# Designing a minibinder against a DUF3489 protein

The target is a DUF3489 domain-containing protein from Sphingomonadales, and the sequence used here may be just one domain of it. The site is a mostly helical surface, rich in lysine and arginine.

Target sequence: MTKASKTASESVDLKAPVPKTKRAIVVALLSRPDGASLAEIVAATDWLAHTARAALTGLKKQGHVLSSVKNDGVRRYRITGGIAQ

Starting design, a 94-residue minibinder: GLSEEDILDEIYEDVADMYYNDILGGRKDYSDRNIRIVGMFQGAFSDIYFAAKRDRRRAERMFRRFIRRNRRYFRSRRALRAARRILRRILRAQ

Predicted structure:
């Protein structure tokens, strides 16, 4: 079923994630092999730092499994399991 | 024992549980707006935690001010009880 008549000249993969909310942007960043730092989340979302931190808590409440590693004083967060997008 | 980072993470989770379970009545509305409100609340309880390390009475005053400023979220006894439980956990962690 094609519903993308507005994208008729461009093929859009309906299964590809398209971030429509800032929460979705965070999930995309954290799904990368290298994950993301809090600063990178802030930059991508234009959120305050505490809002970005609350988004991490929210992802855990939604069932995502998060991990983090600290490297050179910078903590990077990554989704390592949990619900599918 | 628990590191300070671990204690703060538990407080952050308690605050999020309070918001979604006790303020929103269990609705899992993870909109950007609600994420911002949770972040503001987590920030407020973090400030209370650090104040409590040095001055228990100051932490209690900050808590009362937080409740007053956010009274519309704390009109039910359930929500207020949840907030007080978080404060008690902060004070016991000292």
């Amino acid at each position: 079923m094609t519903k993308a008549s507005k994208t008729a000249s461009e093929s859009v993969d309906l299964k590809a994630p398209v971030p429509k909310t800032k929460r979705a942007i965070v999930v995309a960043l954290l799904s990368r092999p290298d994950g993301a730092s809090l600063a990178e989340i802030v930059a991508a979302t234009d959120w305050l730092a505490h809002t970005a931190r609350a988004a991490l808590t929210g992802l855990k409440k939604q069932g995502h499994v998060l991990s983090s590693v600290k490297n050179d004083g910078v903590r990077r967060y990554r989704i390592t399991g949990g619900i599918a997008q | 024992g628990l590191s300070e980072e671990d204690i703060l993470d538990e407080i952050y989770e308690d605050v999020a549980d309070m918001y979604y379970n006790d303020i929103l009545g269990g609705r899992k509305d993870y909109s950007d707006r609600n994420i911002r409100i949770v972040g503001m609340f987590q920030g407020a309880f973090s400030d209370i935690y650090f104040a409590a390390k040095r001055d228990r009475r100051r932490a209690e005053r900050m808590f009362r001010r937080f409740i007053r400023r956010n009274r519309r979220y704390f009109r039910s006894r359930r929500a207020l009880r949840a907030a007080r439980r978080i404060l008690r956990r902060i004070l016991r962690a000292q």

The binder meets this site with its first two helices and the loop between them. Helix 1 faces target Arg53, Lys61 and Arg75, while helix 2 runs from target Lys22 and Arg23 across Trp47, Thr51, Ala54 and Thr57. All structures and binding effects here are computed, not measured.

Each step makes one substitution in the binder and compares the result with the current lead, the best design so far.

Step 1. Q: Is binding lost with tyrosine 30 to methionine? A: No, it's predicted to be preserved. In the binder's loop, Tyr30 rests against target Lys61 and Gln62. The flexible methionine keeps Gln62 and reaches target Arg23, Ala55, Gly58 and Leu59, while binder Lys28 picks up contacts with Lys61 and Gln62. This looks like an even trade, and Tyr30 stays.

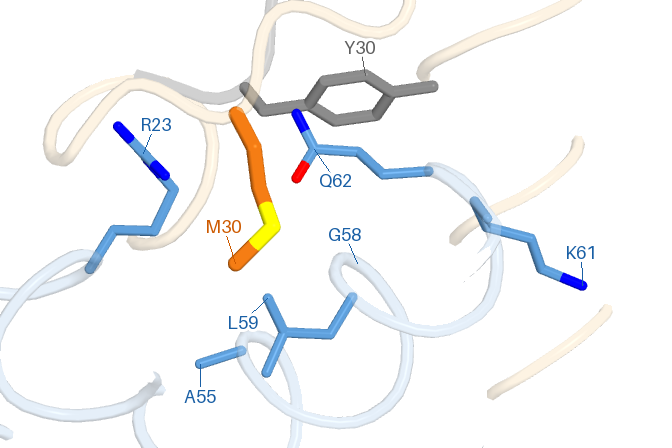
Tyrosine 30 (gray) to methionine (orange), with target residues including Arg23, Lys61 and Gln62 in blue. Dashes in these pictures mark polar contacts in a single prediction; the discussion ignores those that don't recur across predictions.

Step 2. Q: Is glycine 39 to leucine harmful or helpful to the complex with the target? A: Harmful, by prediction. Gly39, in helix 2, only grazes target His50 and Ala54. With leucine, the binder can't be placed reliably on the target. A bulky side chain probably has no room where the two proteins come so close, and the lead keeps glycine.

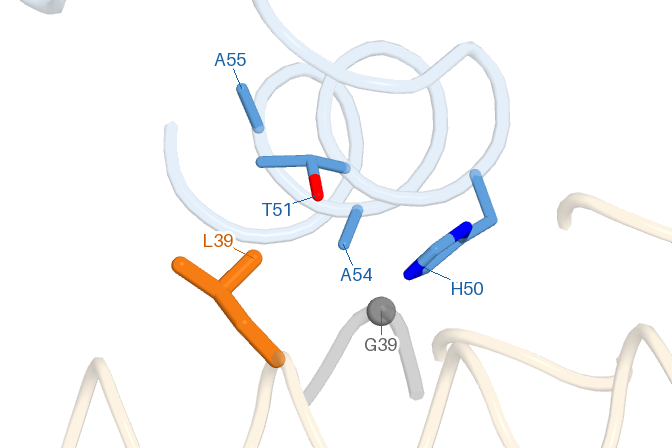
Glycine 39 to leucine, with target His50, Thr51, Ala54 and Ala55.

Step 3. Q: Does glutamate 5 to tyrosine improve binding to the target? A: No, the predicted effect is roughly neutral. Glu5, in helix 1, forms a salt bridge with target Arg75. Tyrosine lies against that arginine instead, and binder Asp9 gains a salt bridge to target Lys60. These contacts may offset the lost charge pair. The lead is unchanged.

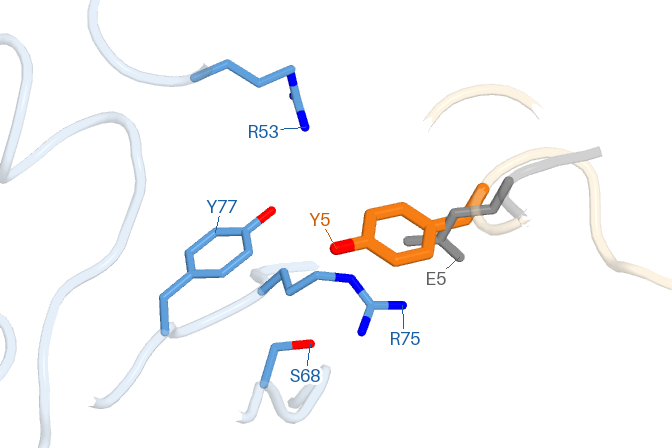
Glutamate 5 to tyrosine, with target Arg53, Ser68, Arg75 and Tyr77.

Step 4. Q: Is binding lost with arginine 36 to leucine? A: No, modelled binding holds. Both side chains sit against target Thr51 from helix 2, which suggests that arginine's positive charge brings no net benefit here. Leucine offers no advantage either and isn't carried forward.

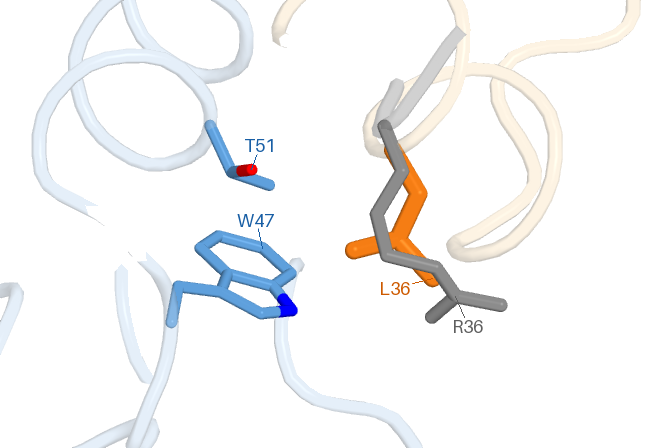
Arginine 36 to leucine, with target Trp47 and Thr51.

Step 5. Q: Is aspartate 32 to tyrosine harmful or helpful to the complex? A: Neither; the prediction is roughly neutral. Asp32, in helix 2, hydrogen bonds to the backbone of target Lys22 and Arg23. Tyrosine gives up those bonds to lean on target Trp47 and Thr51, and binder Ile35 loses touch with Arg23 and Trp47. The ring's packing may make up for the losses in this design. Asp32 remains.

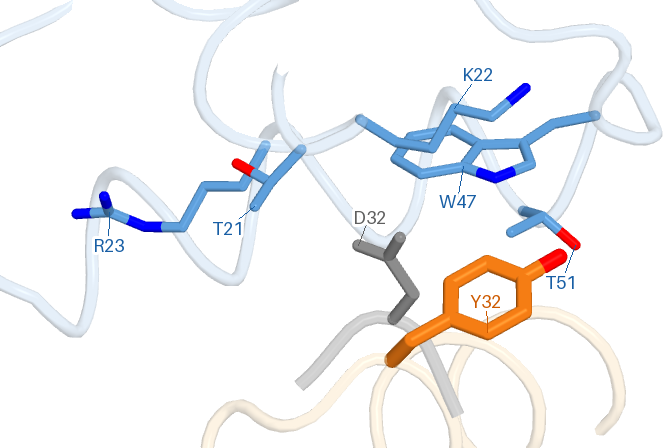
Aspartate 32 to tyrosine, with target Lys22, Arg23, Trp47 and Thr51.

Step 6. Q: Does aspartate 17 to alanine improve binding? A: No, it makes predicted binding worse. Asp17, in helix 1, forms a salt bridge with target Lys61. Alanine has neither a charge nor a polar side chain to offer that lysine, which may be why no dependable complex emerges. The substitution is dropped.

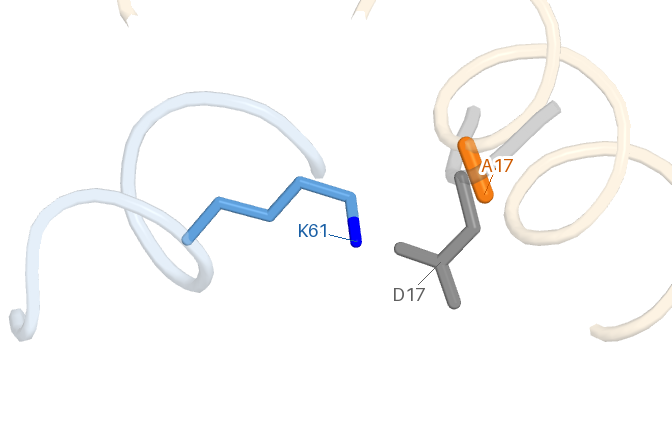
Aspartate 17 to alanine, with target Lys61.

Step 7. Q: Is binding lost with glycine 39 to serine? A: Yes, computed binding declines. Glycine's light contact with target His50 and Ala54 gives way to an uncertain binding arrangement. Serine is far smaller than leucine, so the likely lesson is that even a small side chain crowds this part of helix 2. Gly39 stays.

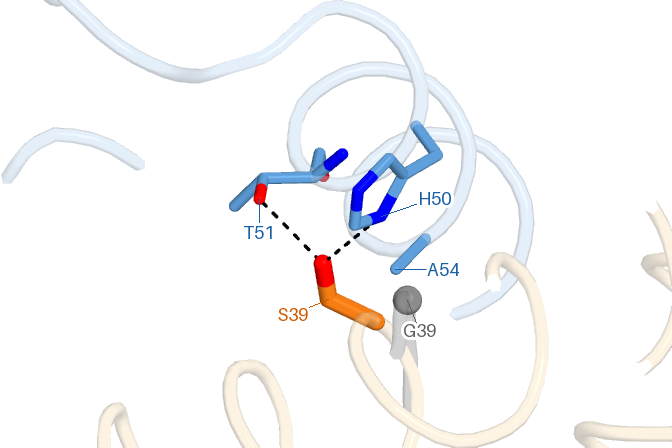
Glycine 39 to serine, with target His50, Thr51 and Ala54.

Step 8. Q: Is aspartate 17 to serine harmful or helpful to the complex? A: Neither; predicted binding is about the same. The salt bridge to target Lys61 becomes a hydrogen bond. Set beside the alanine result, this suggests that a short polar partner for the lysine is enough, even without a charge. The starting design is still the current lead.

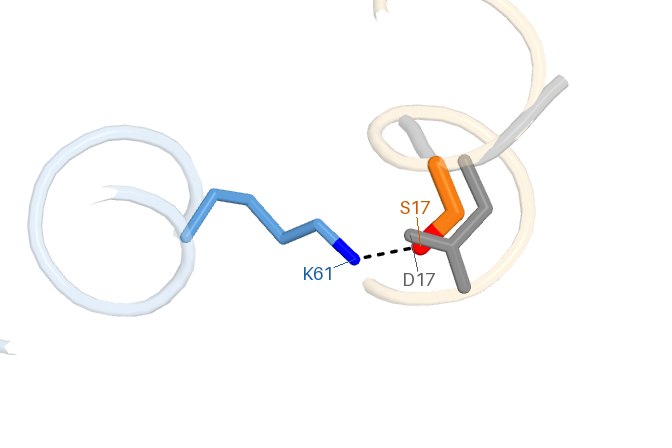
Aspartate 17 to serine, with target Lys61.

Step 9. Q: Does arginine 36 to glutamate improve binding? A: Yes, in the prediction. Glutamate keeps arginine's contact with target Thr51 and adds both packing and a hydrogen bond with target Trp47. Binder Tyr30 also gains a hydrogen bond to the backbone of target Lys61. Since removing the positive charge with leucine made little difference, the gain plausibly comes from the new bonds and from placing an acid near a basic surface. Glu36 joins the current lead.

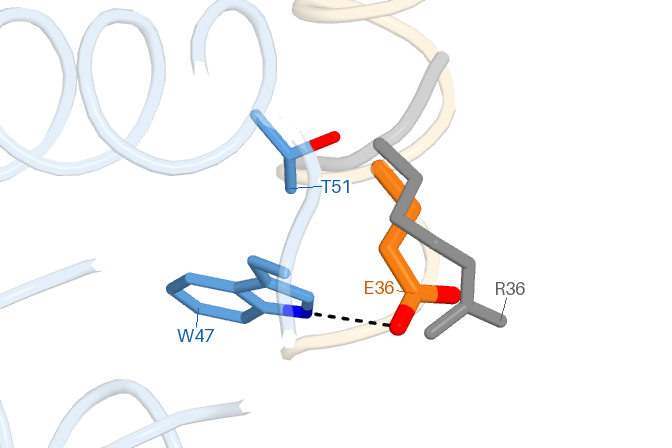
Arginine 36 to glutamate, with target Trp47 and Thr51.

Step 10. Q: Is binding lost with aspartate 32 to glycine? A: Yes, it's predicted to decline. In the current lead, Asp32 nestles against target Thr21, Lys22 and Trp47 and bonds to the backbone of Lys22 and Arg23. Glycine leaves the binder's position in doubt, perhaps because it removes the side chain and loosens the start of helix 2. Aspartate is retained.

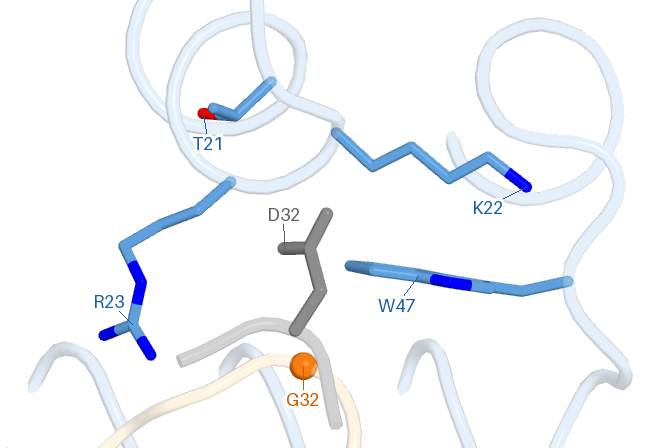
Aspartate 32 to glycine, with target Thr21, Lys22, Arg23 and Trp47.

Step 11. Q: Is serine 46 to glutamate harmful or helpful to the complex? A: Helpful, as modelled. Ser46, in helix 2, has no consistent contact with the target, and glutamate only brushes target His50 and Arg53. So little contact doesn't explain the gain, though longer-range attraction to the positive surface might. The current lead now carries Glu36 and Glu46.

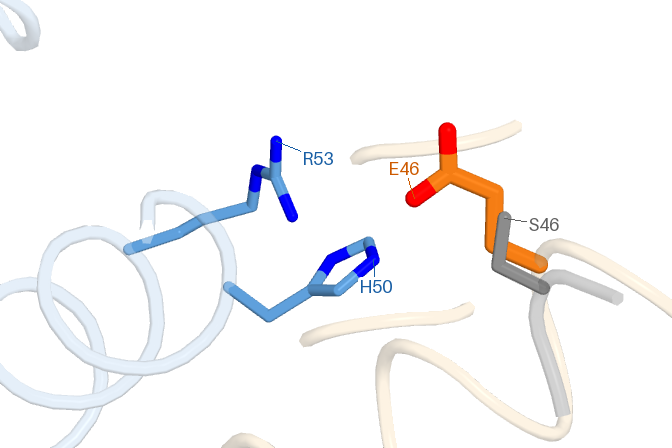
Serine 46 to glutamate, with target His50 and Arg53.

Step 12. Q: Does aspartate 32 to asparagine improve binding? A: No, it makes predicted binding far worse. Aspartate holds the backbone of target Lys22 and Arg23, whereas asparagine yields no trustworthy bound structure. The two are nearly the same size, which points to chemistry: a carboxylate can accept hydrogen bonds from backbone NH groups on both oxygens, and an amide is probably a poor substitute in this lead. Asp32 stays.

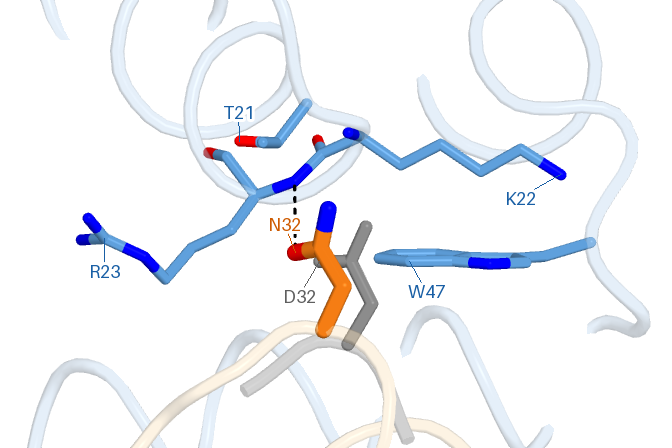
Aspartate 32 to asparagine, with target Thr21, Lys22, Arg23 and Trp47.

Step 13. Q: Is binding lost with aspartate 17 to glutamate? A: Yes, predicted binding falls sharply. The salt bridge to target Lys61 survives, while binder Gln42 loses its hydrogen bond to target Thr57. These contacts don't readily account for so large a drop. One possibility is that the longer side chain nudges the binder out of position. The lead keeps Asp17.

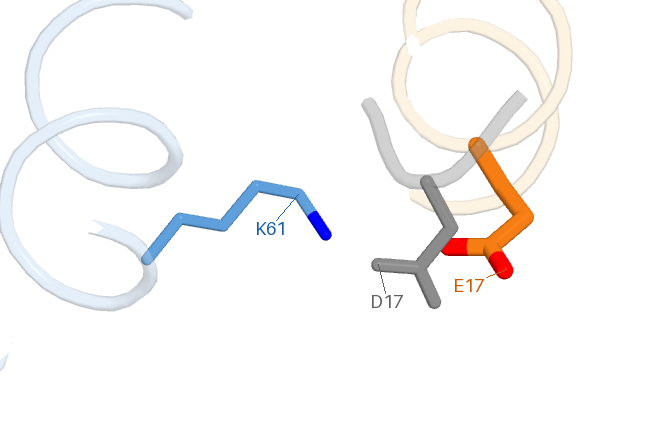
Aspartate 17 to glutamate, with target Lys61.

Step 14. Q: Is glutamine 42 to lysine harmful or helpful to the complex? A: Harmful, in the computed result. Gln42, in helix 2, touches target Ala54 and hydrogen bonds to Thr57. Lysine does both and also reaches target His50, while binder Tyr12, Ala16 and Tyr20 gain contacts with target His50, Thr57 and Lys61, respectively. The extra contacts don't explain the decline, but a long, positive side chain may be unwelcome near target Arg53. Lysine isn't kept.

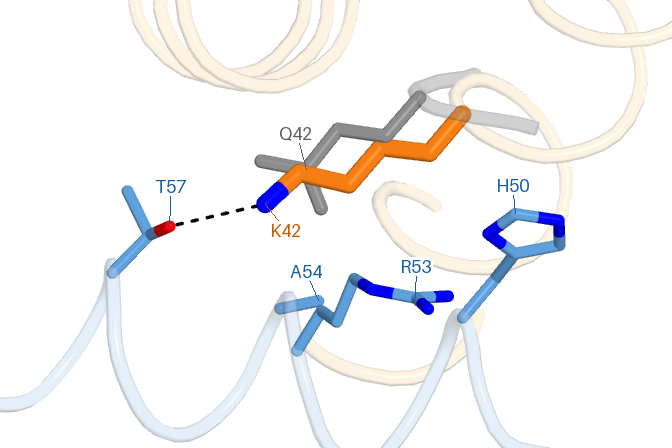
Glutamine 42 to lysine, with target His50, Arg53, Ala54 and Thr57.

Step 15. Q: Does glutamate 13 to asparagine improve binding? A: No, modelled binding is much worse. In the current lead, Glu13 in helix 1 forms salt bridges with target Lys60 and Lys61. Asparagine manages only a hydrogen bond to Lys61, and binder Ala16 comes to rest on target Thr57. The paired lysines seem to need glutamate's charge, its reach, or both. Glu13 remains.

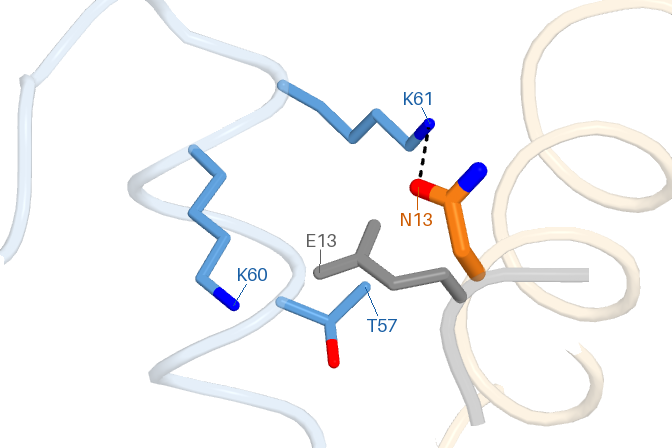
Glutamate 13 to asparagine, with target Thr57, Lys60 and Lys61.

Step 16. Q: Is binding lost with glutamine 42 to asparagine? A: No, a large gain is predicted. The shorter amide gives up target Ala54 and Thr57 and hydrogen bonds to the backbone of target His50. Binder Glu36 also loses its contact with target Thr51. A short link to the backbone may seat helix 2 better than the longer glutamine or lysine can. Asn42 joins Glu36 and Glu46 in the current lead.

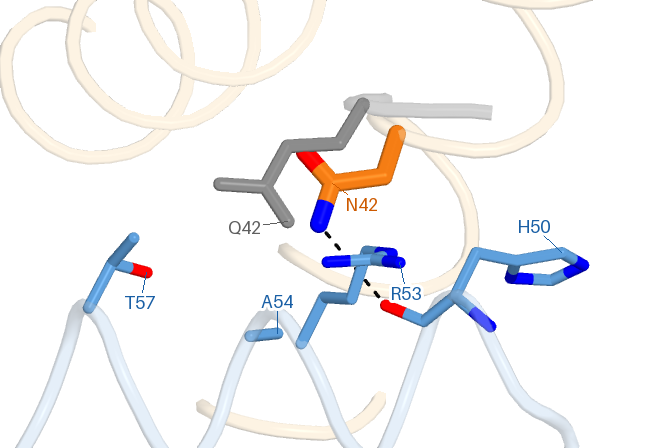
Glutamine 42 to asparagine, with target His50, Arg53, Ala54 and Thr57.

Step 17. Q: Is aspartate 32 to arginine harmful or helpful to the complex? A: Very harmful, by prediction. Aspartate's bonds to the backbone of target Lys22 and Arg23 disappear, and arginine finds no lasting partner, possibly repelled by those basic residues. Binder Ile35 comes away from target Arg23 and Trp47, and binder Glu36 loses its hydrogen bond to Trp47, although binder Glu46 now packs against target His50. The lead is unchanged.

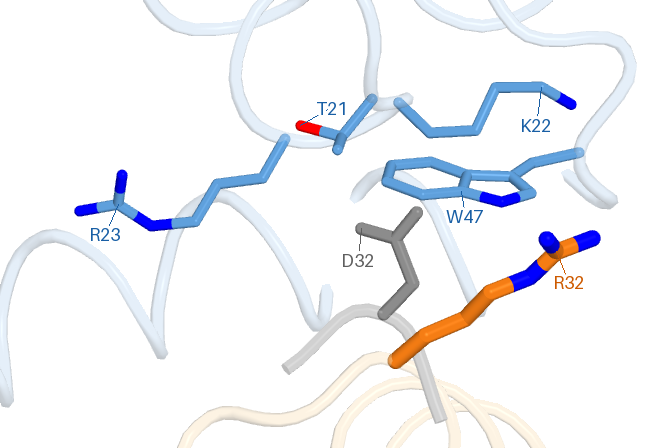
Aspartate 32 to arginine, with target Thr21, Lys22, Arg23 and Trp47.

Step 18. Q: Does aspartate 32 to tyrosine improve binding in the current lead? A: No, it makes predicted binding far worse. Tyrosine keeps only the contact with target Trp47, forfeiting the backbone bonds, and binder Ile35, Glu36 and Glu46 change contacts just as they do with arginine. The same substitution is neutral in step 5, when there is no Glu36 hydrogen bond to lose. That may explain the contrast, but the two leads also differ at positions 42 and 46. Asp32 stays.

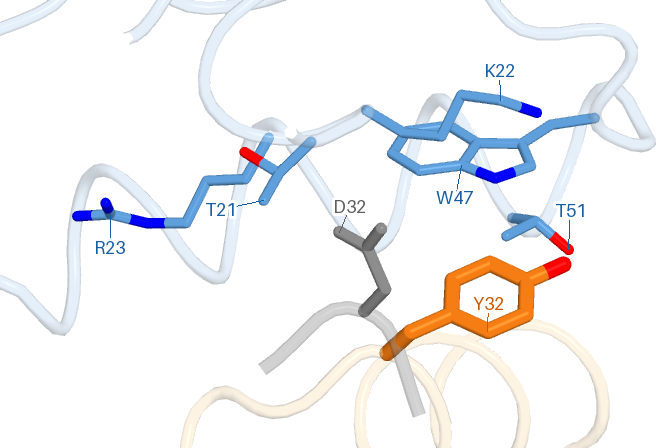
Aspartate 32 to tyrosine, with target Thr21, Lys22, Arg23, Trp47 and Thr51.

Step 19. Q: Is binding lost with glutamate 5 to arginine? A: No, it's expected to be preserved. Glu5 now forms salt bridges with target Lys70 and Arg75, and arginine makes no persistent contact in their place. Together with the tyrosine result, this suggests that these bridges contribute little, perhaps because they are exposed to water near the end of helix 1. The lead keeps Glu5.

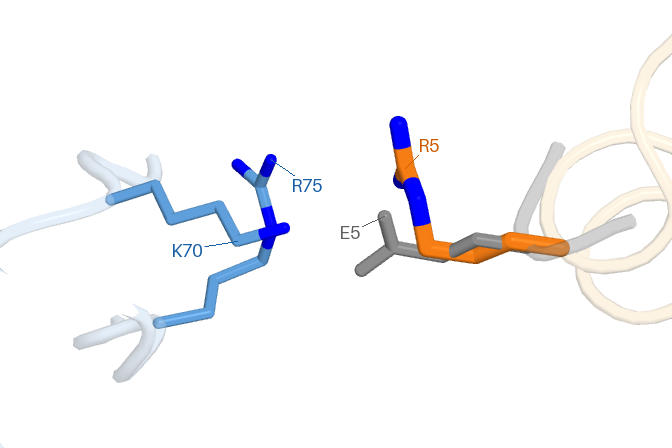
Glutamate 5 to arginine, with target Lys70 and Arg75.

The best design overall is the lead from step 16, which combines arginine 36 to glutamate, serine 46 to glutamate and glutamine 42 to asparagine. It is predicted to bind far better than the starting design, and its interface is modelled with confidence.

Final design: GLSEEDILDEIYEDVADMYYNDILGGRKDYSDRNIEIVGMFNGAFEDIYFAAKRDRRRAERMFRRFIRRNRRYFRSRRALRAARRILRRILRAQ

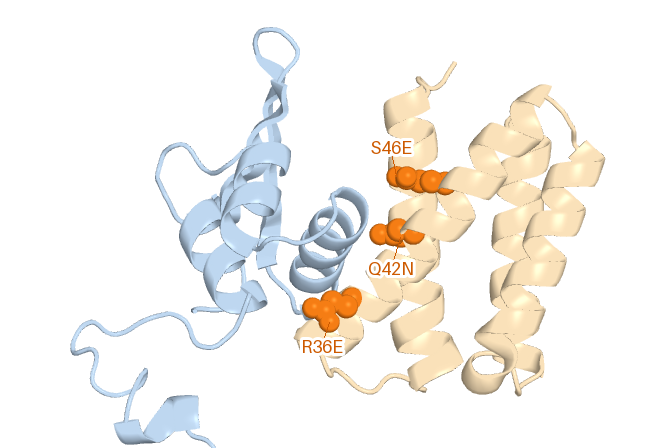
The whole final complex, with the target in pale blue, the binder in pale orange and the side chains that differ from the start as orange spheres.

## What this target wants from a binder

The predictions favor an acidic binding face with closely fitted side chains. On binder helix 2, they favor aspartate at 32 for the backbone of target Lys22 and Arg23, glutamate at 36 for target Trp47, and asparagine at 42 for the backbone of target His50. Binder position 39 does best as glycine, whose own backbone bonds to His50 in the final model, and glutamate at 46 helps despite scant contact. Binder Ile35 and Val38 supply hydrophobic packing around target Ala54, though neither is tested by substitution.

On helix 1, the predictions favor glutamate at 13 and a short polar residue, aspartate or serine, at 17, facing target Lys60 and Lys61. Binder positions 5 and 30 tolerate the substitutions tried.

The changes to avoid, by these predictions, are adding a side chain at binder position 39, lysine at 42, asparagine at 13, alanine or glutamate at 17, and replacing Asp32 in the improved designs. Side-chain length deserves as much care as charge: one extra methylene at 17 brings a large predicted loss, and one fewer at 42 a large predicted gain.